# Side-chain changes in a minibinder against a restriction endonuclease-like domain

The target is a restriction endonuclease type II-like domain-containing protein from Pseudonocardiaceae, possibly a single domain of it: MGVRVAAQRLDEVDGMAESILETAGRLALADASVPAPTAQYVVAAPGGRIIARLDAAYPTLRTGIEYDGRRVHDAPQALYRDRERQNALVALGWTILRYTWWDVIEDPARFVASVRNALQPRQGLRSI

The starting design is a minibinder of 91 residues: MLSEEEYREIAYDILMELAYFMGKLLLEISERIRRGENREDVIREARELLERKILELLEEYGLDKDPERAEHIFRLAIRVFPKQVEDALSQ

Predicted starting complex, target first:
Amino acid sequence: MGVRVAAQRLDEVDGMAESILETAGRLALADASVPAPTAQYVVAAPGGRIIARLDAAYPTLRTGIEYDGRRVHDAPQALYRDRERQNALVALGWTILRYTWWDVIEDPARFVASVRNALQPRQGLRSI
Amino acid sequence: MLSEEEYREIAYDILMELAYFMGKLLLEISERIRRGENREDVIREARELLERKILELLEEYGLDKDPERAEHIFRLAIRVFPKQVEDALSQ
């Protein structure tokens, strides 16, 4: 019982750390009148296999946002899994924007501009 | 004078400790309101605890000597917490 409670508290801290970053991002987008994304959006393959759970998404534009709340993305297995997941999302037509703590917190205006640019119609798609 | 790298390490540690503290406050707010305590009083008291905790952490990590960076972290936490309270109580 005590070990299970301690494990739950560790998971709660990790989720709350990322929730600060997600909340700050939502506030920055709202302050700039960028449309609110759908939180915690699940991308599934045909047939229902879950590909990813995106921190935020604009599903009609197939554009996702992921907040990296971890200090370091340095575990070899995590890097490998990120590539497989990203390839699957690209195959389904998704664009995934990734933002660190410092992207959102140090310069929210640049973060907002980056998101806004990704939401505009893409000229490159018509040129391909 | 902290380098950009040293500042980011310190700021990350402060924000992670604040995330944990905020999470505990949100759980306590929900429980106290469920028990029938006045909603506005519970939230005000939690906000006061958060403000003191932010100042403690800024001093503990030595950021109180860098007013611009300290103010940035303080304002971030103070903007985020009310939104998280609102979200938690809307469920």

The site on the target includes a largely nonpolar helical stretch from Val13 to Leu27, a loop carrying Gly69, Arg70 and Arg71, and a helical patch of Trp101, Trp102, Ile105 and Glu106. The binder meets it with helices 1 and 3.

All structures are computed, and every rise or fall in binding is a prediction that no measurement has checked. Each candidate is made from the running best, initially the starting design, and compared with it. Changed positions always belong to the binder.

## 1. Gln84→Glu

With Gln84→Glu in helix 3, predicted affinity decreases sharply. The glutamine hydrogen-bonds to the backbone of target Ser19 and to Thr23, against which it also rests. Glutamate still bonds to both residues but loses the backbone bond and the packing. A carboxylate cannot donate a hydrogen bond and is costly to shield from water, which may explain the loss.

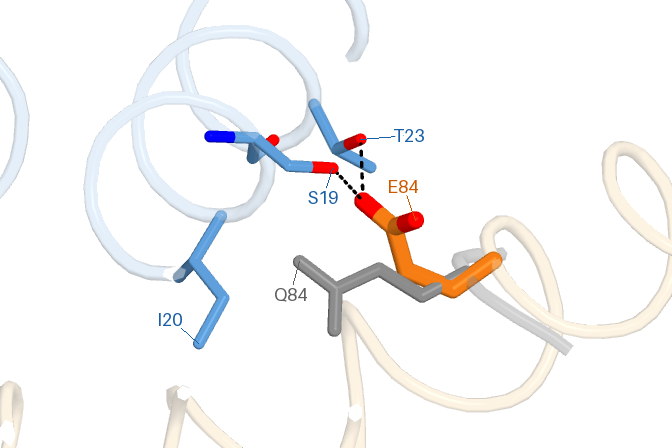
Gln84→Glu near target Ser19, Ile20 and Thr23, with the old side chain gray, the new one orange and target residues blue. Here and below, any dashes link polar atoms that lie close in one sampled model; the text counts only contacts that most of the models share.

## 2. Arg8→His

Arg8→His in helix 1 leaves predicted binding essentially unchanged. Arginine lies against target Trp102 and forms a salt bridge with Glu106; histidine keeps only the tryptophan contact. The bridge seems dispensable when a flat ring takes over. The starting design remains the running best.

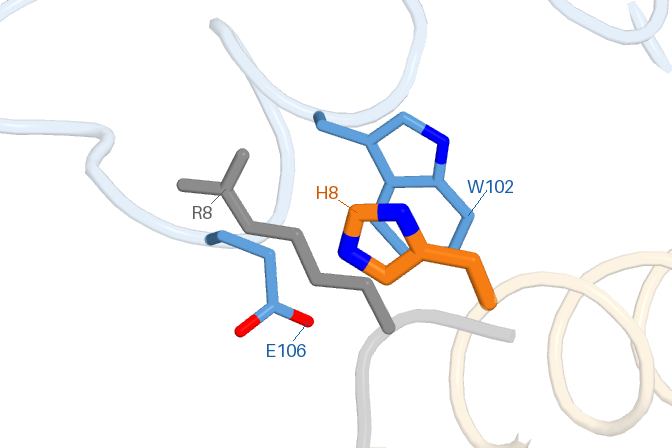
Arg8→His beside target Trp102 and Glu106.

## 3. Tyr12→Leu and Leu18→Lys

When helix 1 receives Tyr12→Leu and Leu18→Lys, predicted binding is much weaker, and no reliable complex emerges. Tyr12 hydrogen-bonds to the backbone of target Gly69 and Arg71 and nestles against Arg70, Arg71 and Trp101. Leucine has neither its hydroxyl nor its ring. Leu18 makes no consistent target contact, but a lysine there could disturb the binder's own fold, so either change may be responsible.

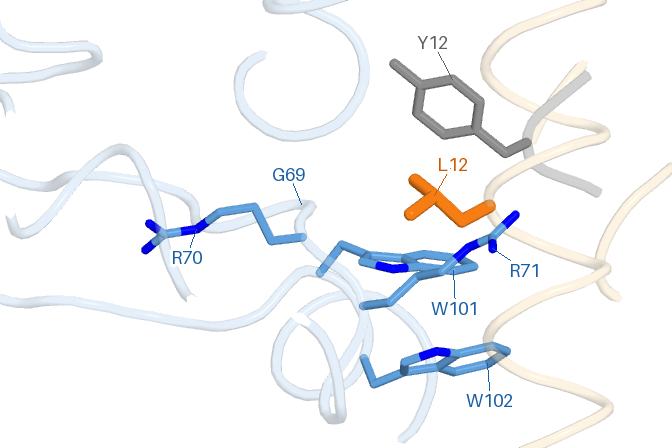
Tyr12→Leu with target Gly69, Arg70, Arg71, Trp101 and Trp102.

## 4. Arg8→Leu and His72→Gln

Combining Arg8→Leu with His72→Gln, in helix 3, reduces predicted binding. Leucine touches target Trp101 as well as Trp102 but cannot pair with Glu106. Glutamine stays against target Ile105 without the histidine's hydrogen bond to its backbone, and binder Glu9 loses its salt bridge to target Arg71. The added nonpolar contact apparently fails to offset these losses.

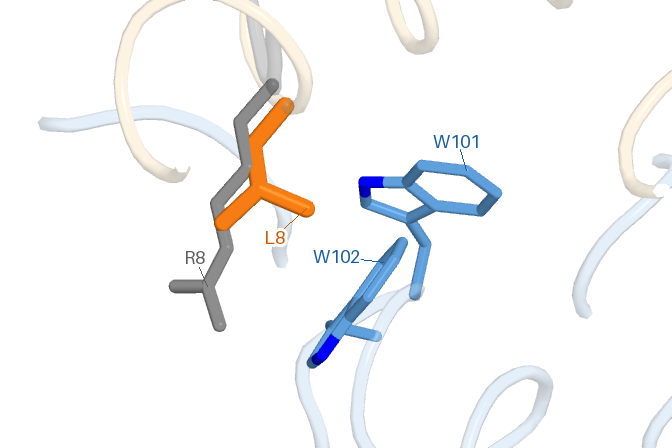
Arg8→Leu near target Trp101 and Trp102, with the old binder laid onto the new pose.

## 5. Lys83→Asn

After Lys83→Asn in helix 3, predicted affinity is about the same. Lysine lies along target Thr23 and Leu27. The shorter asparagine keeps Thr23 and hydrogen-bonds to Arg26, which loses its salt bridge to binder Asp87. The exchange appears roughly even and is not carried forward.

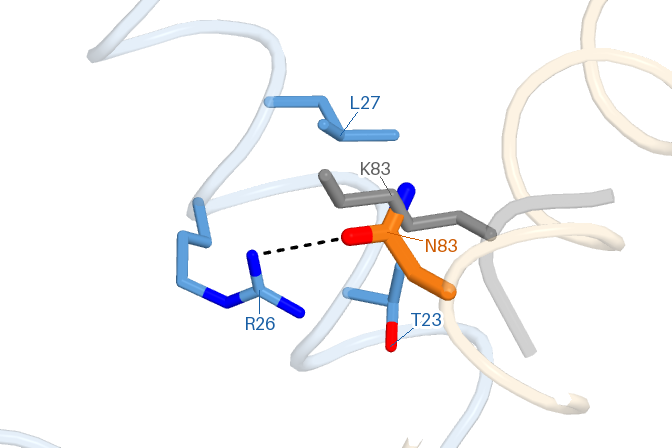
Lys83→Asn with target Thr23, Arg26 and Leu27.

## 6. Glu4→Lys and Ala77→Met

With Glu4→Lys in helix 1 and Ala77→Met in helix 3, predicted affinity increases. Glu4 sits near the like charge of target Glu106, and lysine removes that likely repulsion while only grazing the residue. Methionine reaches target Ile20, where alanine has no lasting contact. Binder Met22 and Leu26 also settle against target Met16. Either change could supply the gain, and both enter the new running best.

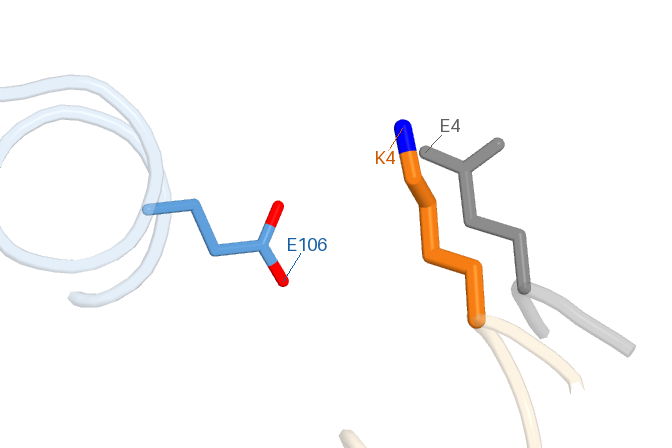
Glu4→Lys beside target Glu106.

## 7. Arg8→Leu

Arg8→Leu, now made alone, greatly reduces predicted binding and leaves the binder's placement uncertain. The arginine's contacts with target Trp102 and Glu106 are at stake. Since histidine was tolerated without the salt bridge, albeit in the starting design, the position may need a flat, polar group beside the tryptophan more than a charge.

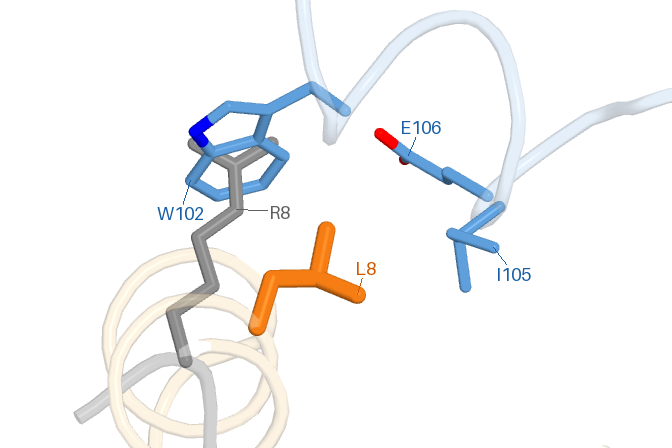
Arg8→Leu with target Trp102, Ile105 and Glu106.

## 8. Met22→Phe and Leu76→Asp

Met22→Phe in helix 1 and Leu76→Asp in helix 3 make predicted binding far weaker, with no dependable bound arrangement. In the running best, Met22 touches target Met16 and Leu76 covers target Ile105. A rigid ring may crowd the former, and a carboxylate is a poor partner for the latter, but their effects cannot be separated.

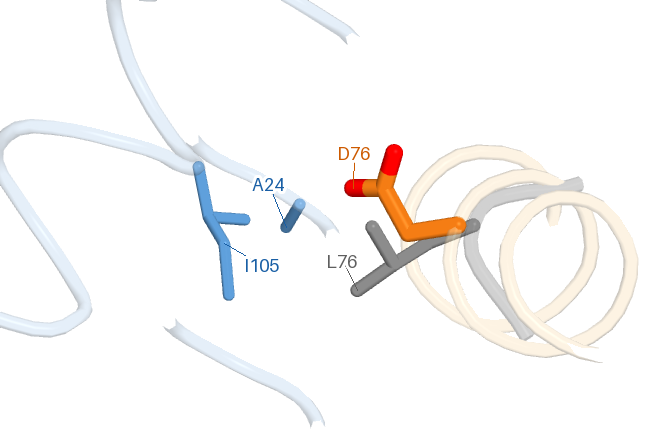
Leu76→Asp near target Ala24 and Ile105, with the variant laid onto the earlier design's pose.

## 9. Val80→Tyr

Predicted affinity decreases steeply on making Val80→Tyr in helix 3. Valine fits against target Ile20, Thr23 and Ala24. Tyrosine leaves Ala24 and hydrogen-bonds to Ser19, while the binder shifts and its Met22 and Leu26 part from target Met16. The ring is probably too large for this space.

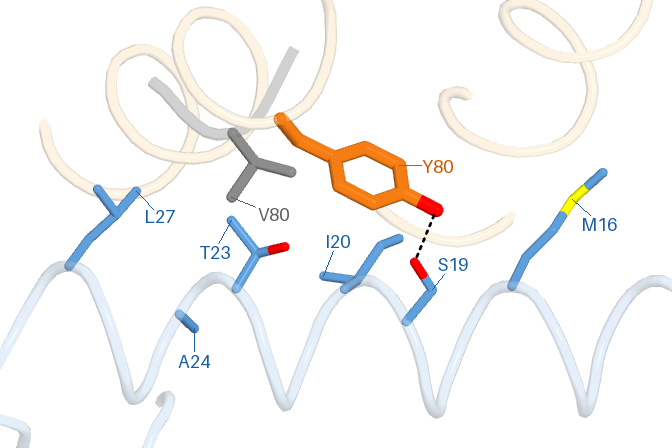
Val80→Tyr among target Met16, Ser19, Ile20, Thr23, Ala24 and Leu27.

## 10. Tyr20→Phe and Val80→Ala

The candidate carrying Tyr20→Phe in helix 1 and Val80→Ala has weaker predicted binding. Phenylalanine stays against target Arg9 and Val13 but lacks the hydroxyl that bonds to Arg9. Alanine retains only target Thr23 among the valine's partners, plausibly leaving a gap. Both changes remove contacts, and either may contribute.

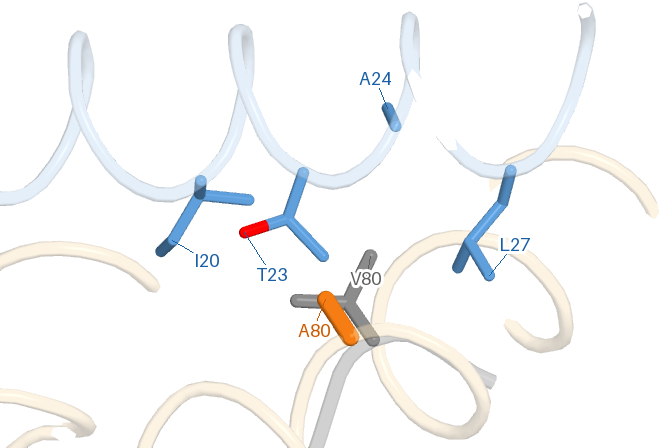
Val80→Ala with target Ile20, Thr23, Ala24 and Leu27.

## 11. Arg79→Ala

Arg79→Ala in helix 3 brings a large decrease in predicted affinity. Arginine rests on target Leu27 and forms a salt bridge with Asp31; alanine keeps only Leu27. The binder moves, its Arg75 takes up Asp31, and helix 1 loses a hydrogen bond to target Gly69 and a salt bridge to Arg71. Arg79 may therefore help hold the whole binder in register.

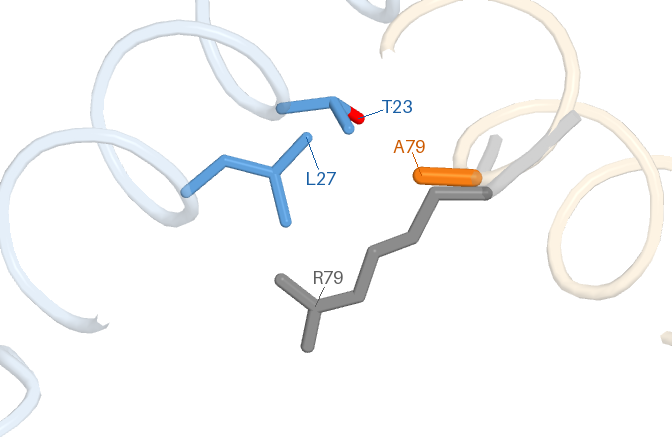
Arg79→Ala near target Thr23 and Leu27, with the old binder laid onto the new pose.

## 12. Asp87→Asn

With Asp87→Asn in helix 3, predicted binding is greatly reduced. The salt bridge to target Arg26 disappears, and asparagine merely brushes Thr23. Binder Met22 and Gln84 also leave target Met16. Candidate 5 lost the same bridge without penalty, so its loss alone does not explain so large a drop.

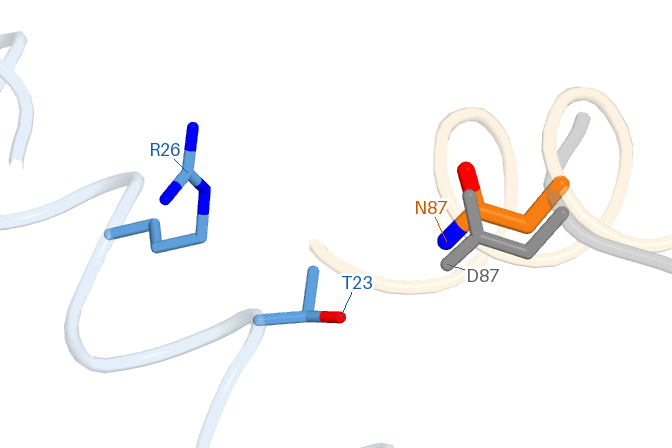
Asp87→Asn beside target Thr23 and Arg26.

## 13. Tyr20→Phe and Arg79→Gln

Pairing Tyr20→Phe with Arg79→Gln decreases predicted affinity. Phenylalanine gives up target Arg9 and lies against Gln8 and Val13. Glutamine hardly reaches target Leu27 and cannot form the salt bridge with Asp31. This agrees with a preference for arginine at position 79, although the tyrosine change may share the cost.

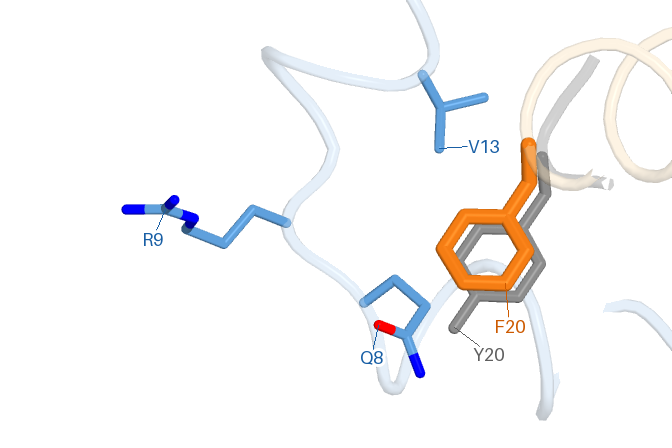
Tyr20→Phe with target Gln8, Arg9 and Val13.

## 14. Lys4→Gly and Leu26→Asn

Lys4→Gly and Leu26→Asn, both in helix 1, give much weaker predicted binding. Lysine's slight contact with target Glu106 and leucine's packing against target Met16 both vanish. The binder shifts, losing further contacts with target Ala17, Trp101 and Trp102. Glycine and asparagine are also poor helix formers, which could add to the damage.

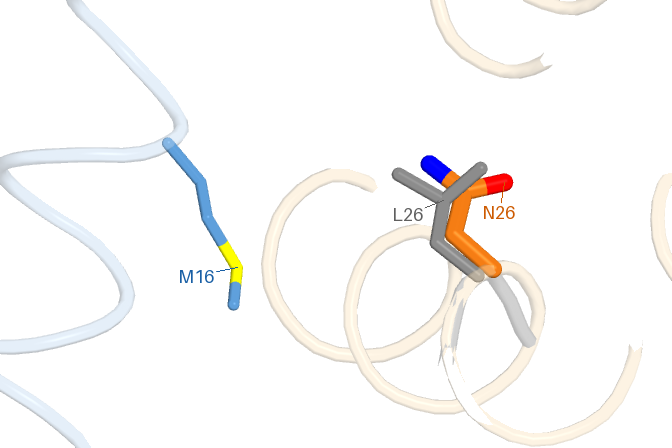
Leu26→Asn beside target Met16.

## 15. Leu76→Val and Met77→Ser

Predicted binding is reduced when helix 3 takes Leu76→Val and Met77→Ser. Valine still touches target Ile105, but serine falls short of Ile20. Binder Met22, Leu26 and Gln84 lose target Met16, and binder Lys83 nears the like charge of target Arg26. Together, the smaller side chains seem to loosen the nonpolar fit.

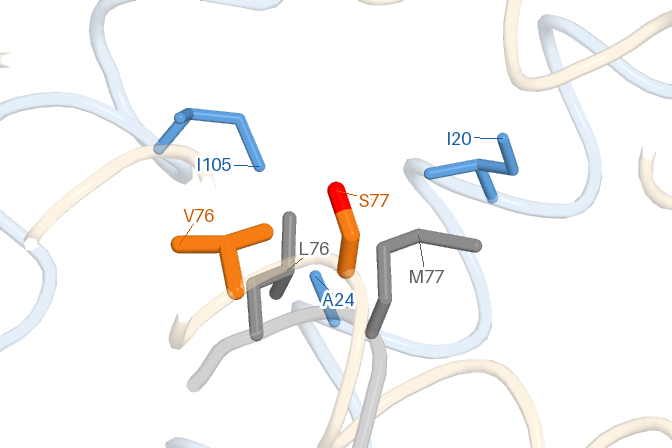
Leu76→Val and Met77→Ser with target Ile20, Ala24 and Ile105.

## 16. Ala11→Thr and Val80→Met

With Ala11→Thr in helix 1 and Val80→Met, predicted affinity decreases substantially. Threonine keeps the alanine's contact with target Trp102. Methionine, like tyrosine earlier, trades target Ala24 for Ser19, and binder Lys83 lifts off target Thr23 and Leu27. Excess bulk at position 80 is a plausible cause, though the threonine is not tested alone.

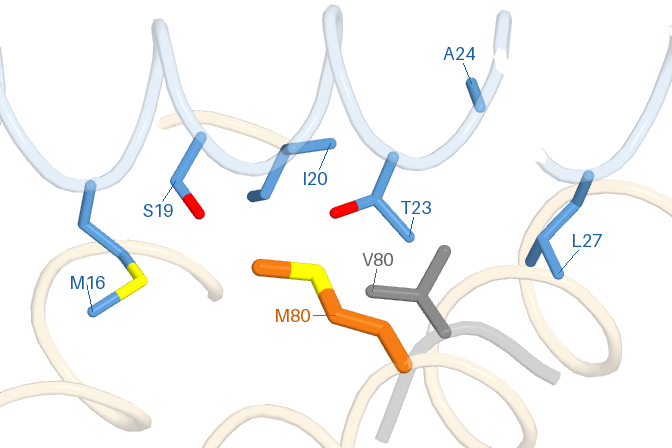
Val80→Met among target Met16, Ser19, Ile20, Thr23, Ala24 and Leu27.

## 17. Arg8→Gln and Glu9→Leu

The helix 1 changes Arg8→Gln and Glu9→Leu leave predicted binding far weaker. Glutamine stays on target Trp102 without the bridge to Glu106. Leucine, like the glutamate in the running best, only skims target Arg71. Binder Ala11 and Tyr12 lose Trp102, and binder Met16 loses Trp101, suggesting that helix 1 sits less snugly on the tryptophans.

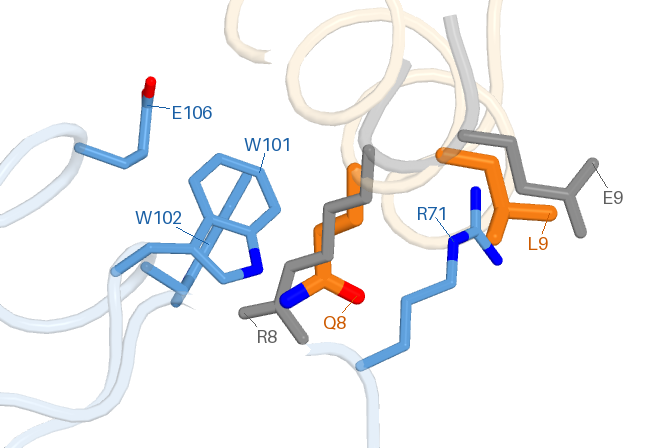
Arg8→Gln and Glu9→Leu with target Arg71, Trp101, Trp102 and Glu106.

## 18. Leu26→Phe

Leu26→Phe sharply decreases predicted affinity, and the complex cannot be modelled with confidence. Leucine lies against target Met16. Phenylalanine is also nonpolar, so its larger, stiffer shape is the likely problem, either at the interface or within the binder.

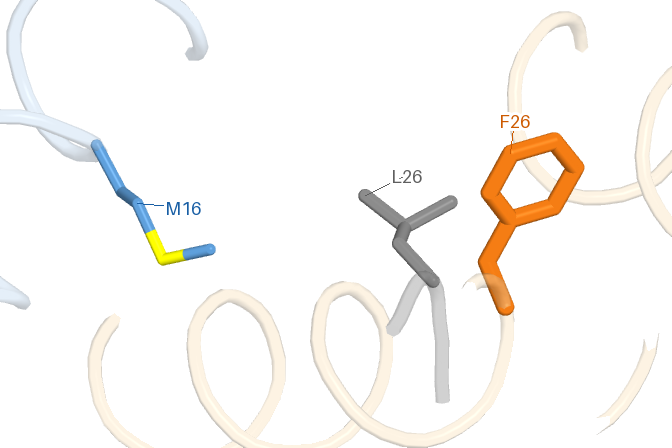
Leu26→Phe beside target Met16.

## 19. His72→Ala

With His72→Ala, predicted binding is improved. Histidine rests on target Ile105 and hydrogen-bonds to its backbone, whereas alanine scarcely touches it. Elsewhere, binder Leu15 gains target Trp102, Tyr20 gains Val5 and Met22 gains Ile20, while binder Val80 leaves Ile20 and Asp87 loses its bridge to target Arg26. The local contacts do not explain the gain; the smaller residue may let helix 1 seat better. This candidate becomes the running best.

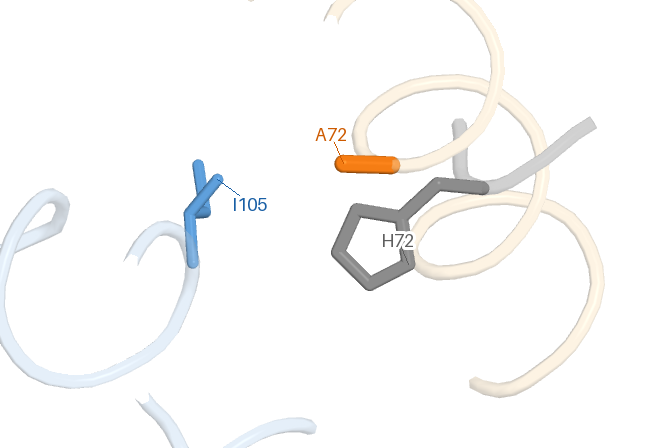
His72→Ala beside target Ile105.

## The resulting design

The best design overall carries Glu4→Lys, His72→Ala and Ala77→Met: MLSKEEYREIAYDILMELAYFMGKLLLEISERIRRGENREDVIREARELLERKILELLEEYGLDKDPERAEAIFRLMIRVFPKQVEDALSQ

Its predicted binding is much stronger than that of the starting design, and its interface is modelled with confidence.

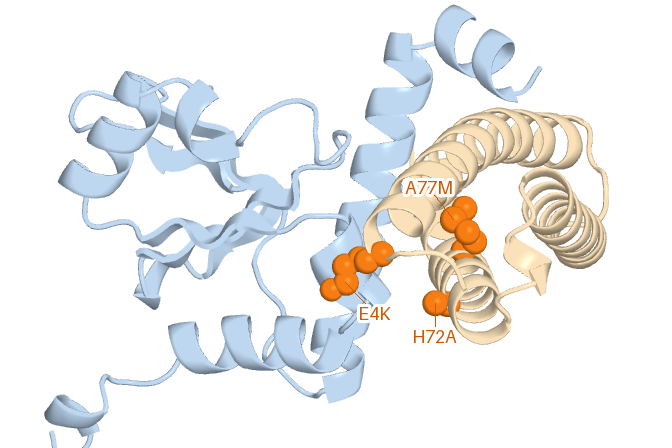
The final complex, with the target pale blue, the binder pale orange and side chains that differ from the start as orange spheres.

## What the target asks of a binder

On helix 1, the predictions favor arginine, or perhaps histidine, at position 8 beside target Trp102, and they disfavor leucine there. Tyr12 links the target's Gly69–Arg71 loop to its tryptophans, with binder Glu9 and Asp13 facing target Arg71. Binder Leu15, Met16, Ala19, Tyr20, Met22 and Leu26 form a largely nonpolar face. Tyr12, Tyr20 and Met22 appear worth keeping, though they are only changed in pairs with other residues. Lysine at position 4, near target Glu106, is favored jointly with methionine at 77, against target Ile20.

On helix 3, the predictions favor a small residue at 72, leucine at 76, arginine at 79 for target Asp31, and a compact valine at 80. They prefer neutral glutamine at 84, for target Ser19 and Thr23, and aspartate over asparagine at 87, even though the final model lacks its salt bridge. Position 83 accepts lysine or asparagine. The predictions argue against bulky rings at 26 and 80, a negative charge at 84 and, less certainly, polar replacements in the nonpolar contact surface.